Researcher: What should I know about how the starting design sits? It is a 65-residue minibinder against a DUF7793 domain-containing protein from Flavobacteriaceae.

Target: MKKSFENSYATYSLVNNILCVSYKKGQLITLPAAKKIVSDRLRLQDHISLPVLCNISDFQYANYAARNYLAHTGSLLTQAVAIVCADIEQQSMSTYFIDVCVPSVPTRVFLDEPSAFQFLHNYKKVRL

Starting design: MSDLDKLRAFIRKHVPDITDEELERLVNRFGNAILSFFFGGEFSENISPEELEDLVGFVRWWLAQ

Modeller: Its second and third helices lie against a mostly helical site. Binder Phe37, Phe38 and Phe58 gather around target Met93, with Tyr96 and Phe97 alongside, while binder Glu51 and Asp54 pair with target Arg67. All the structures and binding effects here come from computer modelling, not measurement.

Researcher: In the binder's second helix, Arg29 forms a salt bridge with target Glu89. What does R29Q do?

Modeller: The mutation is predicted to be harmless. Gln29 only grazes target Ile88 and Glu89, while binder Ala33 now rests against Glu89. The salt bridge seems dispensable here, and the starting design remains the baseline.

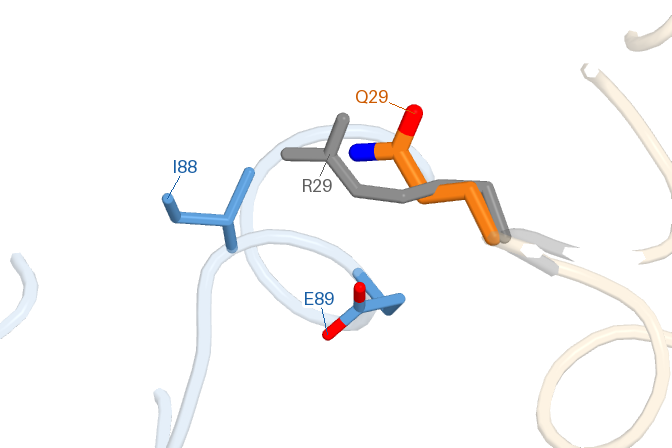
R29Q beside target Ile88 and Glu89, with the old side chain gray, the new one orange and target residues blue. Dashes in these pictures mark polar contacts in a single prediction; the discussion ignores those that don't recur across predictions.

Researcher: And F37Y with E50Q? Phe37 touches target Phe59, Arg67, Met93 and Phe97, while Glu50, in the third helix, leans on Tyr64.

Modeller: That variant is expected to be a weaker binder. Tyr37 hydrogen-bonds to target Gln90 and keeps Met93 and Phe97, but leaves Phe59 and Arg67. Gln50 still meets target Tyr64, though binder Asp54 no longer does. Lost packing may outweigh the new bond, but either mutation could be responsible.

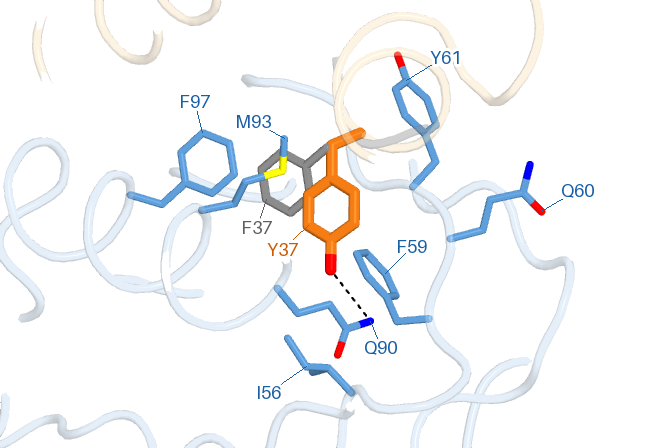
F37Y among target Phe59, Gln90, Met93 and Phe97.

Researcher: How about F30R with E50N? Phe30, in the second helix, lies against target Glu89 and Ser92, and Glu50 against Tyr64.

Modeller: Together they are predicted to diminish binding sharply. The variant has no reliable placement on the target, so I cannot describe new contacts or divide the blame.

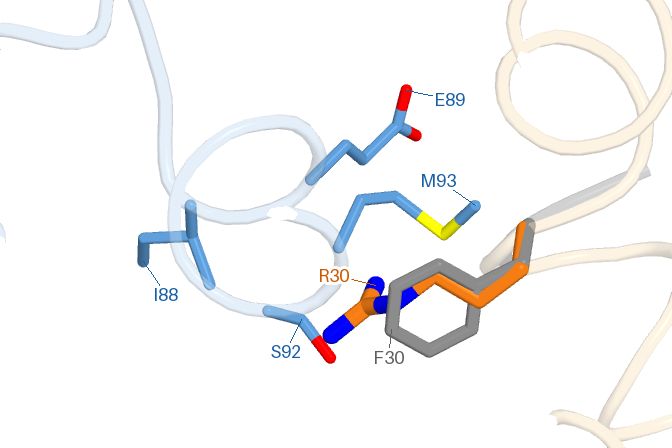
F30R with target Ile88, Glu89, Ser92 and Met93.

Researcher: Asp54, in the third helix, touches target Tyr64 and pairs with Arg67. What happens with D54Q?

Modeller: It is predicted to boost binding and becomes the baseline. Gln54 keeps target Tyr64, hydrogen-bonds to Arg67, reaches Phe97 and adds a backbone hydrogen bond with Tyr96. The longer, neutral side chain probably suits these aromatic surroundings, while binder Glu51 still supplies a charge for Arg67.

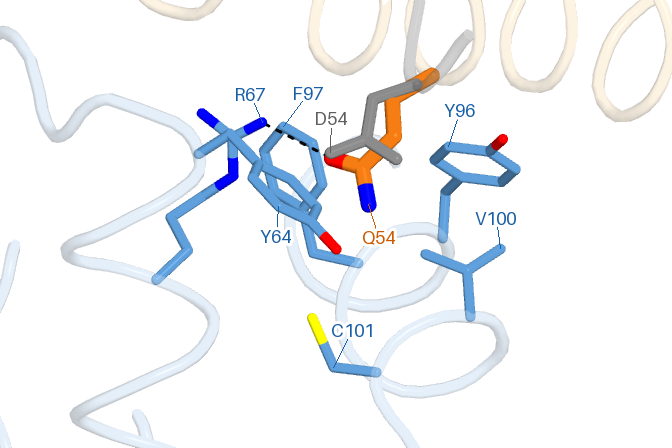
D54Q among target Tyr64, Arg67, Tyr96 and Phe97.

Researcher: In this baseline, Phe37 contacts target Gln90, Met93 and Phe97. What about F37Y alone?

Modeller: It is predicted to be harmful. Tyr37 retains target Met93 and Phe97 but loses Gln90, and binder Trp61 picks up Ser92. The added hydroxyl may fit poorly in this largely nonpolar spot, even where it finds a partner, as it does in the earlier variant.

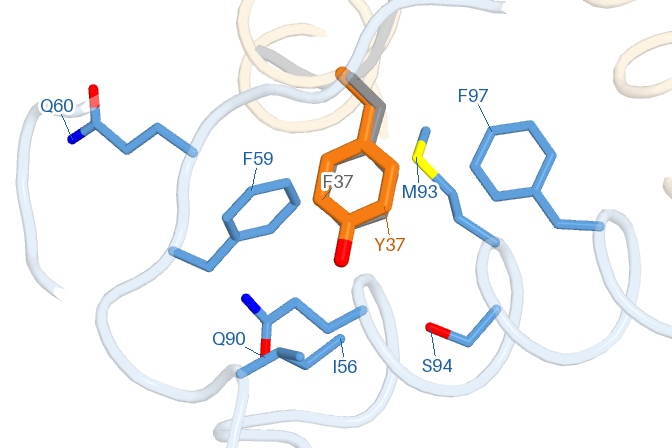
F37Y near target Gln90, Met93 and Phe97.

Researcher: And F37M, replacing that same ring?

Modeller: Predicted binding is essentially unchanged, so Phe37 stays. Met37 covers the same target residues, and binder Phe30 gains contact with Met93. A flexible hydrophobic chain apparently serves as well as a ring.

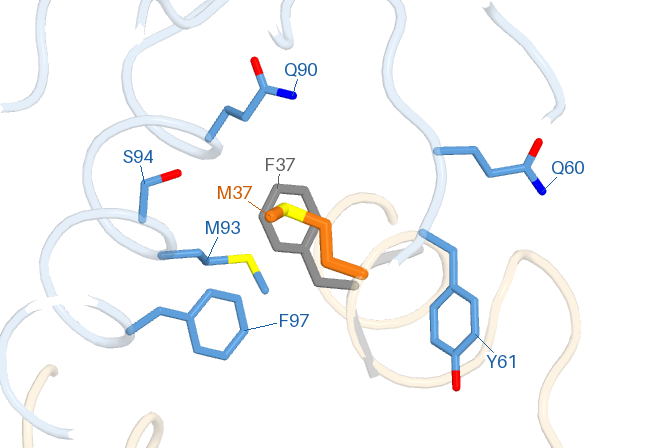
F37M near target Gln90, Met93 and Phe97.

Researcher: What about G40K with E51D? Gly40, in a binder loop, just brushes target Tyr61. Glu51, in the third helix, pairs with Arg67 and hydrogen-bonds to the Tyr64 backbone.

Modeller: This variant is expected to be a stronger binder, and both mutations enter the baseline. Lys40 lies against target Leu28 and Tyr61. Asp51 preserves the glutamate's bonds and adds packing with target Asn63 and Tyr64. Binder Phe37 regains target Phe59, though binder Gln54 loses its backbone bond with Tyr96. Lysine's long hydrocarbon stem and aspartate's closer fit could each contribute.

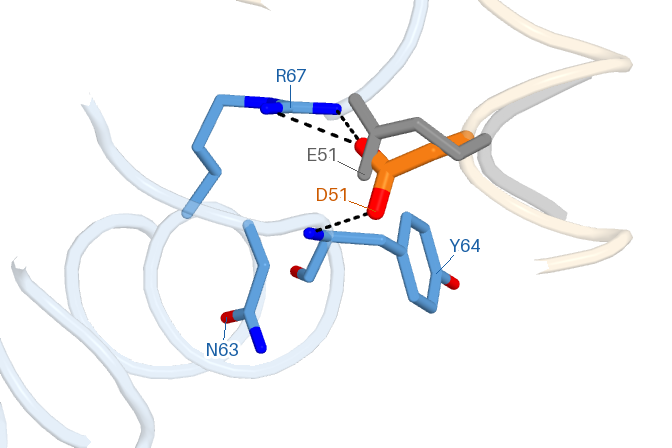
E51D beside target Asn63, Tyr64 and Arg67.

Researcher: Phe58, in the third helix, rests on target Met93 and Tyr96, with a backbone hydrogen bond to the latter. How does F58L fare?

Modeller: It is predicted to be harmless, though not adopted. Leu58 keeps those contacts. Binder Trp62 now reaches target Ser92 and Met93, while binder Phe30 lets go of Met93. A smaller hydrophobic group seems sufficient, perhaps because its neighbour fills in.

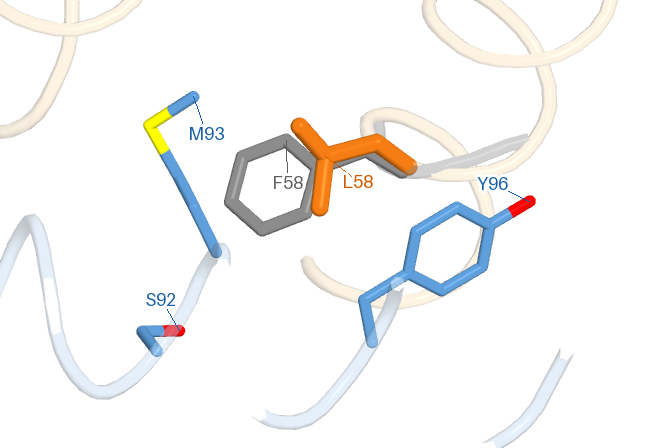
F58L beside target Ser92, Met93 and Tyr96.

Researcher: And E50I with Q54E? Both original residues touch target Tyr64, and Gln54 hydrogen-bonds to Arg67.

Modeller: The pair is predicted to diminish binding. Both replacements still meet target Tyr64, and Glu54 touches Phe97 and forms a salt bridge with Arg67. However, binder Asp51 loses its own bridge and its packing with Asn63 and Tyr64. The acids may compete for one arginine, although Ile50 could also be responsible.

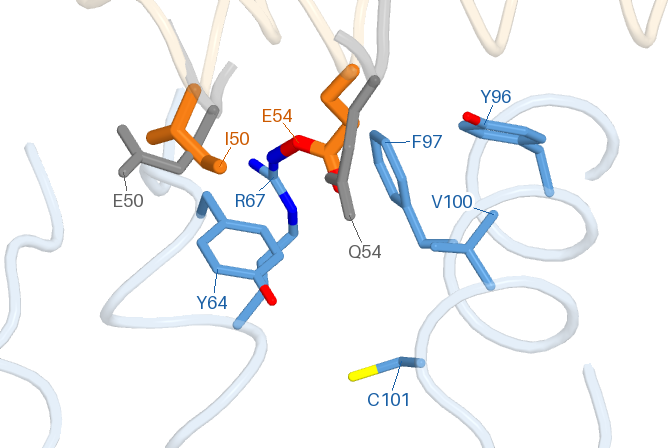
Q54E and E50I with target Tyr64, Arg67, Tyr96 and Phe97.

Researcher: Phe38, in the second helix, sits against target Met93 and Phe97. What does F38Q do?

Modeller: The result is expected to be a weaker binder. Gln38 keeps only target Phe97, with binder Ile34 taking up Met93. Binder Phe58 loses its bond with target Tyr96 and binder Trp61 leaves Thr95, although new backbone bonds form elsewhere. Glutamine probably lacks the nonpolar bulk to fill this space.

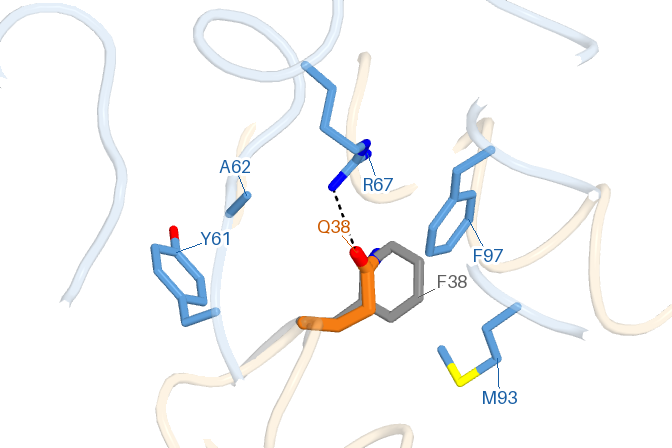
F38Q near target Met93 and Phe97.

Researcher: How about A33H with D51W? Ala33, in the second helix, hardly reaches target Glu89 and Met93. Asp51 engages Asn63, Tyr64 and Arg67.

Modeller: They are predicted to be very harmful. His33 touches target Glu89 and hydrogen-bonds to Asp87. Trp51 spreads across target Tyr61, Asn63, Tyr64 and Arg67, but makes neither the salt bridge nor the backbone bond. Losing those is a plausible cause, though the histidine's share is unknown.

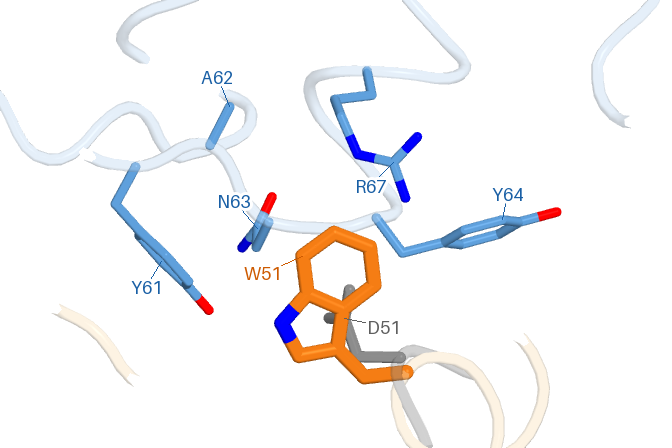
D51W beside target Tyr61, Asn63, Tyr64 and Arg67.

Researcher: The binder's Trp61, in the third helix, lies on target Thr95 and Tyr96. What about W61R?

Modeller: It makes little difference to predicted binding, and the baseline stands. Arg61 keeps target Tyr96 and gives up Thr95 while forming a salt bridge with Asp99. The charge pair may offset the lost packing.

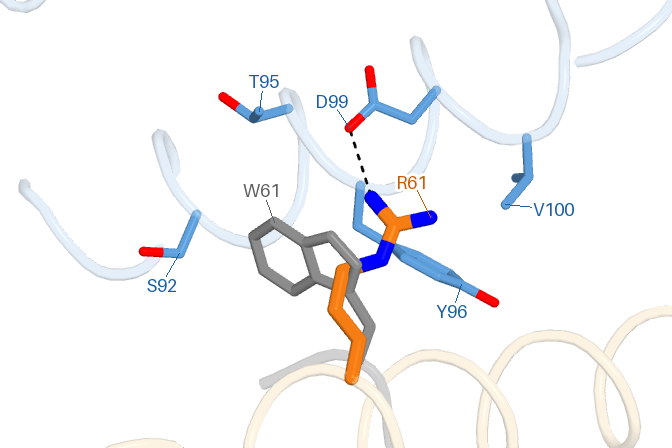
W61R near target Thr95, Tyr96 and Asp99.

Researcher: Back at Phe38, against target Met93 and Phe97, what happens with F38V?

Modeller: Valine is predicted to diminish binding. Like glutamine, it holds target Phe97 but misses Met93, and the same contacts from binder Phe58 and Trp61 disappear. Being nonpolar is apparently not enough here without the size to reach both partners.

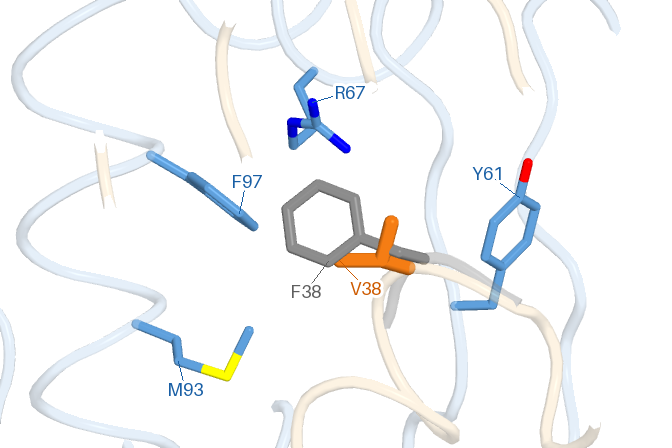
F38V near target Met93 and Phe97.

Researcher: Phe37 currently touches target Phe59, Gln90, Met93 and Phe97. How does F37I compare?

Modeller: It is predicted to be helpful and joins the baseline. Ile37 drops target Gln90, retains the hydrophobic partners and forms a backbone-to-backbone hydrogen bond with Gln60. Its compact, branched shape may let the helix settle closer to that target loop.

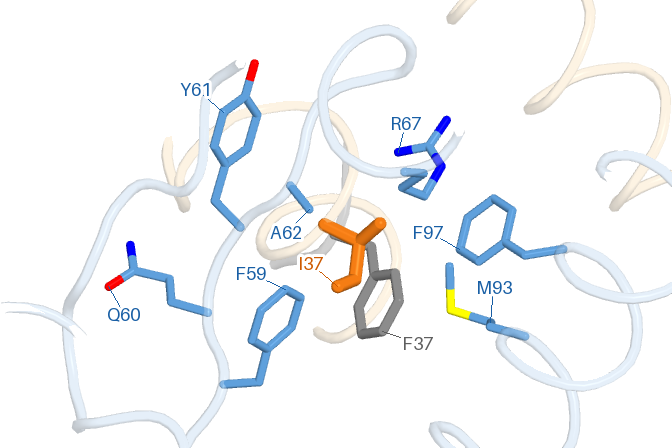
F37I among target Phe59, Gln60, Met93 and Phe97.

Researcher: And F30R with F38W? Phe30 now contacts target Glu89, Ser92 and Met93, while Phe38 contacts Met93 and Phe97.

Modeller: That variant is expected to be a far weaker binder, with no dependable bound arrangement. Both variants carrying Arg30 end this way, which casts suspicion on a charge there. Neither isolates it, and tryptophan might also crowd the interface.

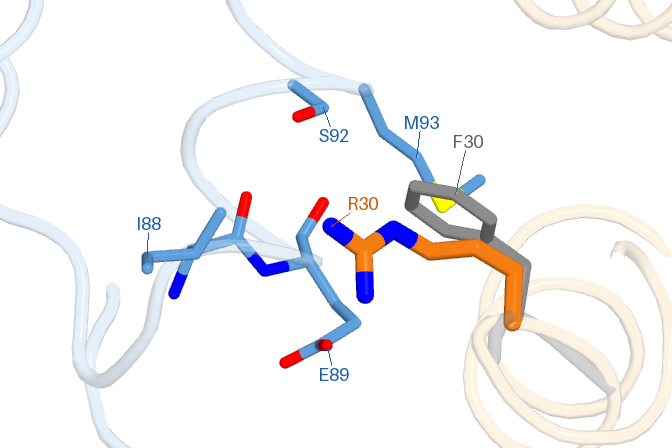
F30R laid onto the earlier design's pose, with target Glu89, Ser92 and Met93.

Researcher: Arg29 both packs against target Glu89 and forms a salt bridge with it. What does R29S do?

Modeller: It is predicted to be harmful. Ser29 scarcely reaches target Glu89, and binder Ile37 loses its backbone bond with Gln60. Since glutamine is tolerated, length may matter more than charge. But that variant has a different baseline, and the contacts do not settle the question.

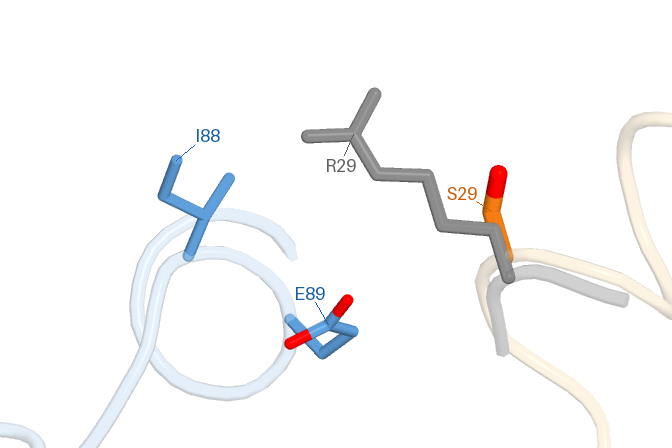
R29S beside target Ile88 and Glu89.

Researcher: Ala33 still only skims target Glu89 and Met93. What about A33L?

Modeller: Leucine is predicted to boost binding, so it enters the baseline. It nestles against target Glu89, Gln90 and Met93, while binder Phe30 gives up Met93. It probably fills a gap that alanine leaves beside the hydrophobic patch.

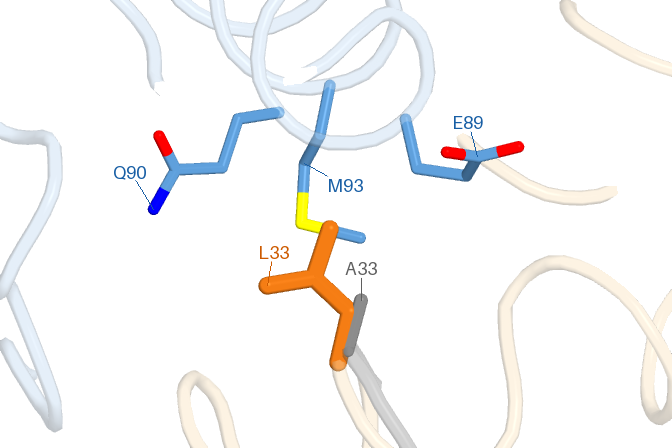
A33L against target Glu89, Gln90 and Met93.

Researcher: Asp51 touches target Asn63 and Tyr64, bonds to the Tyr64 backbone and pairs with Arg67. How does D51Q fare?

Modeller: The variant is expected to be a weaker binder. Gln51 keeps target Asn63 and hydrogen-bonds to Arg67, but loses the salt bridge and its hold on Tyr64. A neutral amide seems an incomplete substitute for the acid.

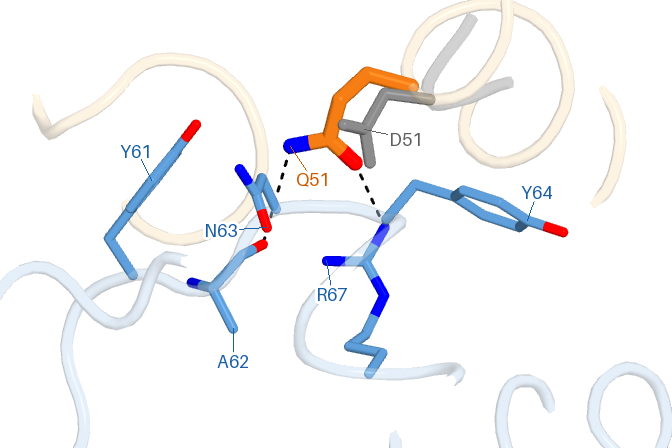
D51Q beside target Asn63, Tyr64 and Arg67.

Researcher: And D51N, in place of that same aspartate?

Modeller: It is predicted to diminish binding severely. Asn51 manages only a hydrogen bond to target Arg67, and binder Lys40 slips off target Leu28. Asparagine is nearly the same shape as aspartate, so the carboxylate itself is probably what matters.

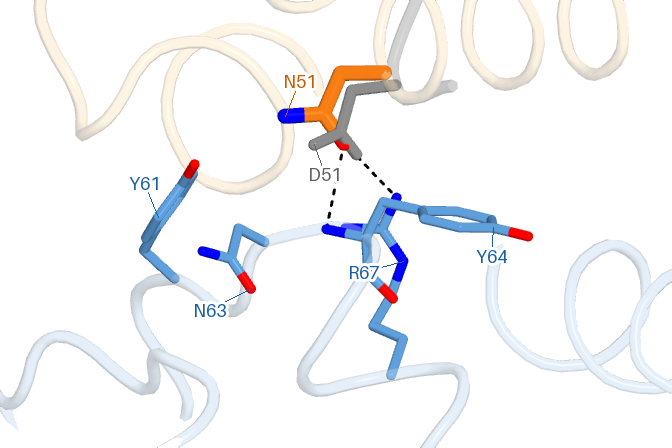
D51N beside target Asn63, Tyr64 and Arg67.

Researcher: Which design comes out best overall?

Modeller: The one carrying A33L, F37I, G40K, E51D and D54Q. It is expected to be a far stronger binder than the starting design, and its interface is predicted with confidence.

Final design: MSDLDKLRAFIRKHVPDITDEELERLVNRFGNLILSIFFKGEFSENISPEDLEQLVGFVRWWLAQ

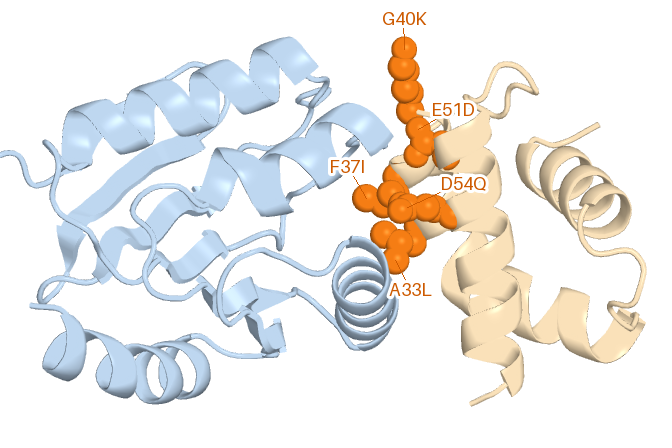
The final complex, with the target pale blue, the binder pale orange and side chains that differ from the start as orange spheres.

Researcher: What does this target want from a binder?

Modeller: The predictions favor hydrophobic cover over target Met93, Tyr96 and Phe97. On the binder, that means leucine at 33, isoleucine at 37, phenylalanine at 38 and either phenylalanine or leucine at 58. Beside target Tyr64 and Arg67, they favor an acid at binder position 51 and neutral glutamine at 54. Binder Lys40 extends the interface to target Leu28 and Tyr61, though its benefit is seen only together with Asp51.

The edges are more permissive, accepting arginine or glutamine at binder position 29 and tryptophan or arginine at 61. The predictions argue against serine at 29, tyrosine at 37, small or polar residues at 38 and, above all, removing the charge at 51. Arginine at 30 and a return to an acid at 54 also look risky, though the evidence there is less direct.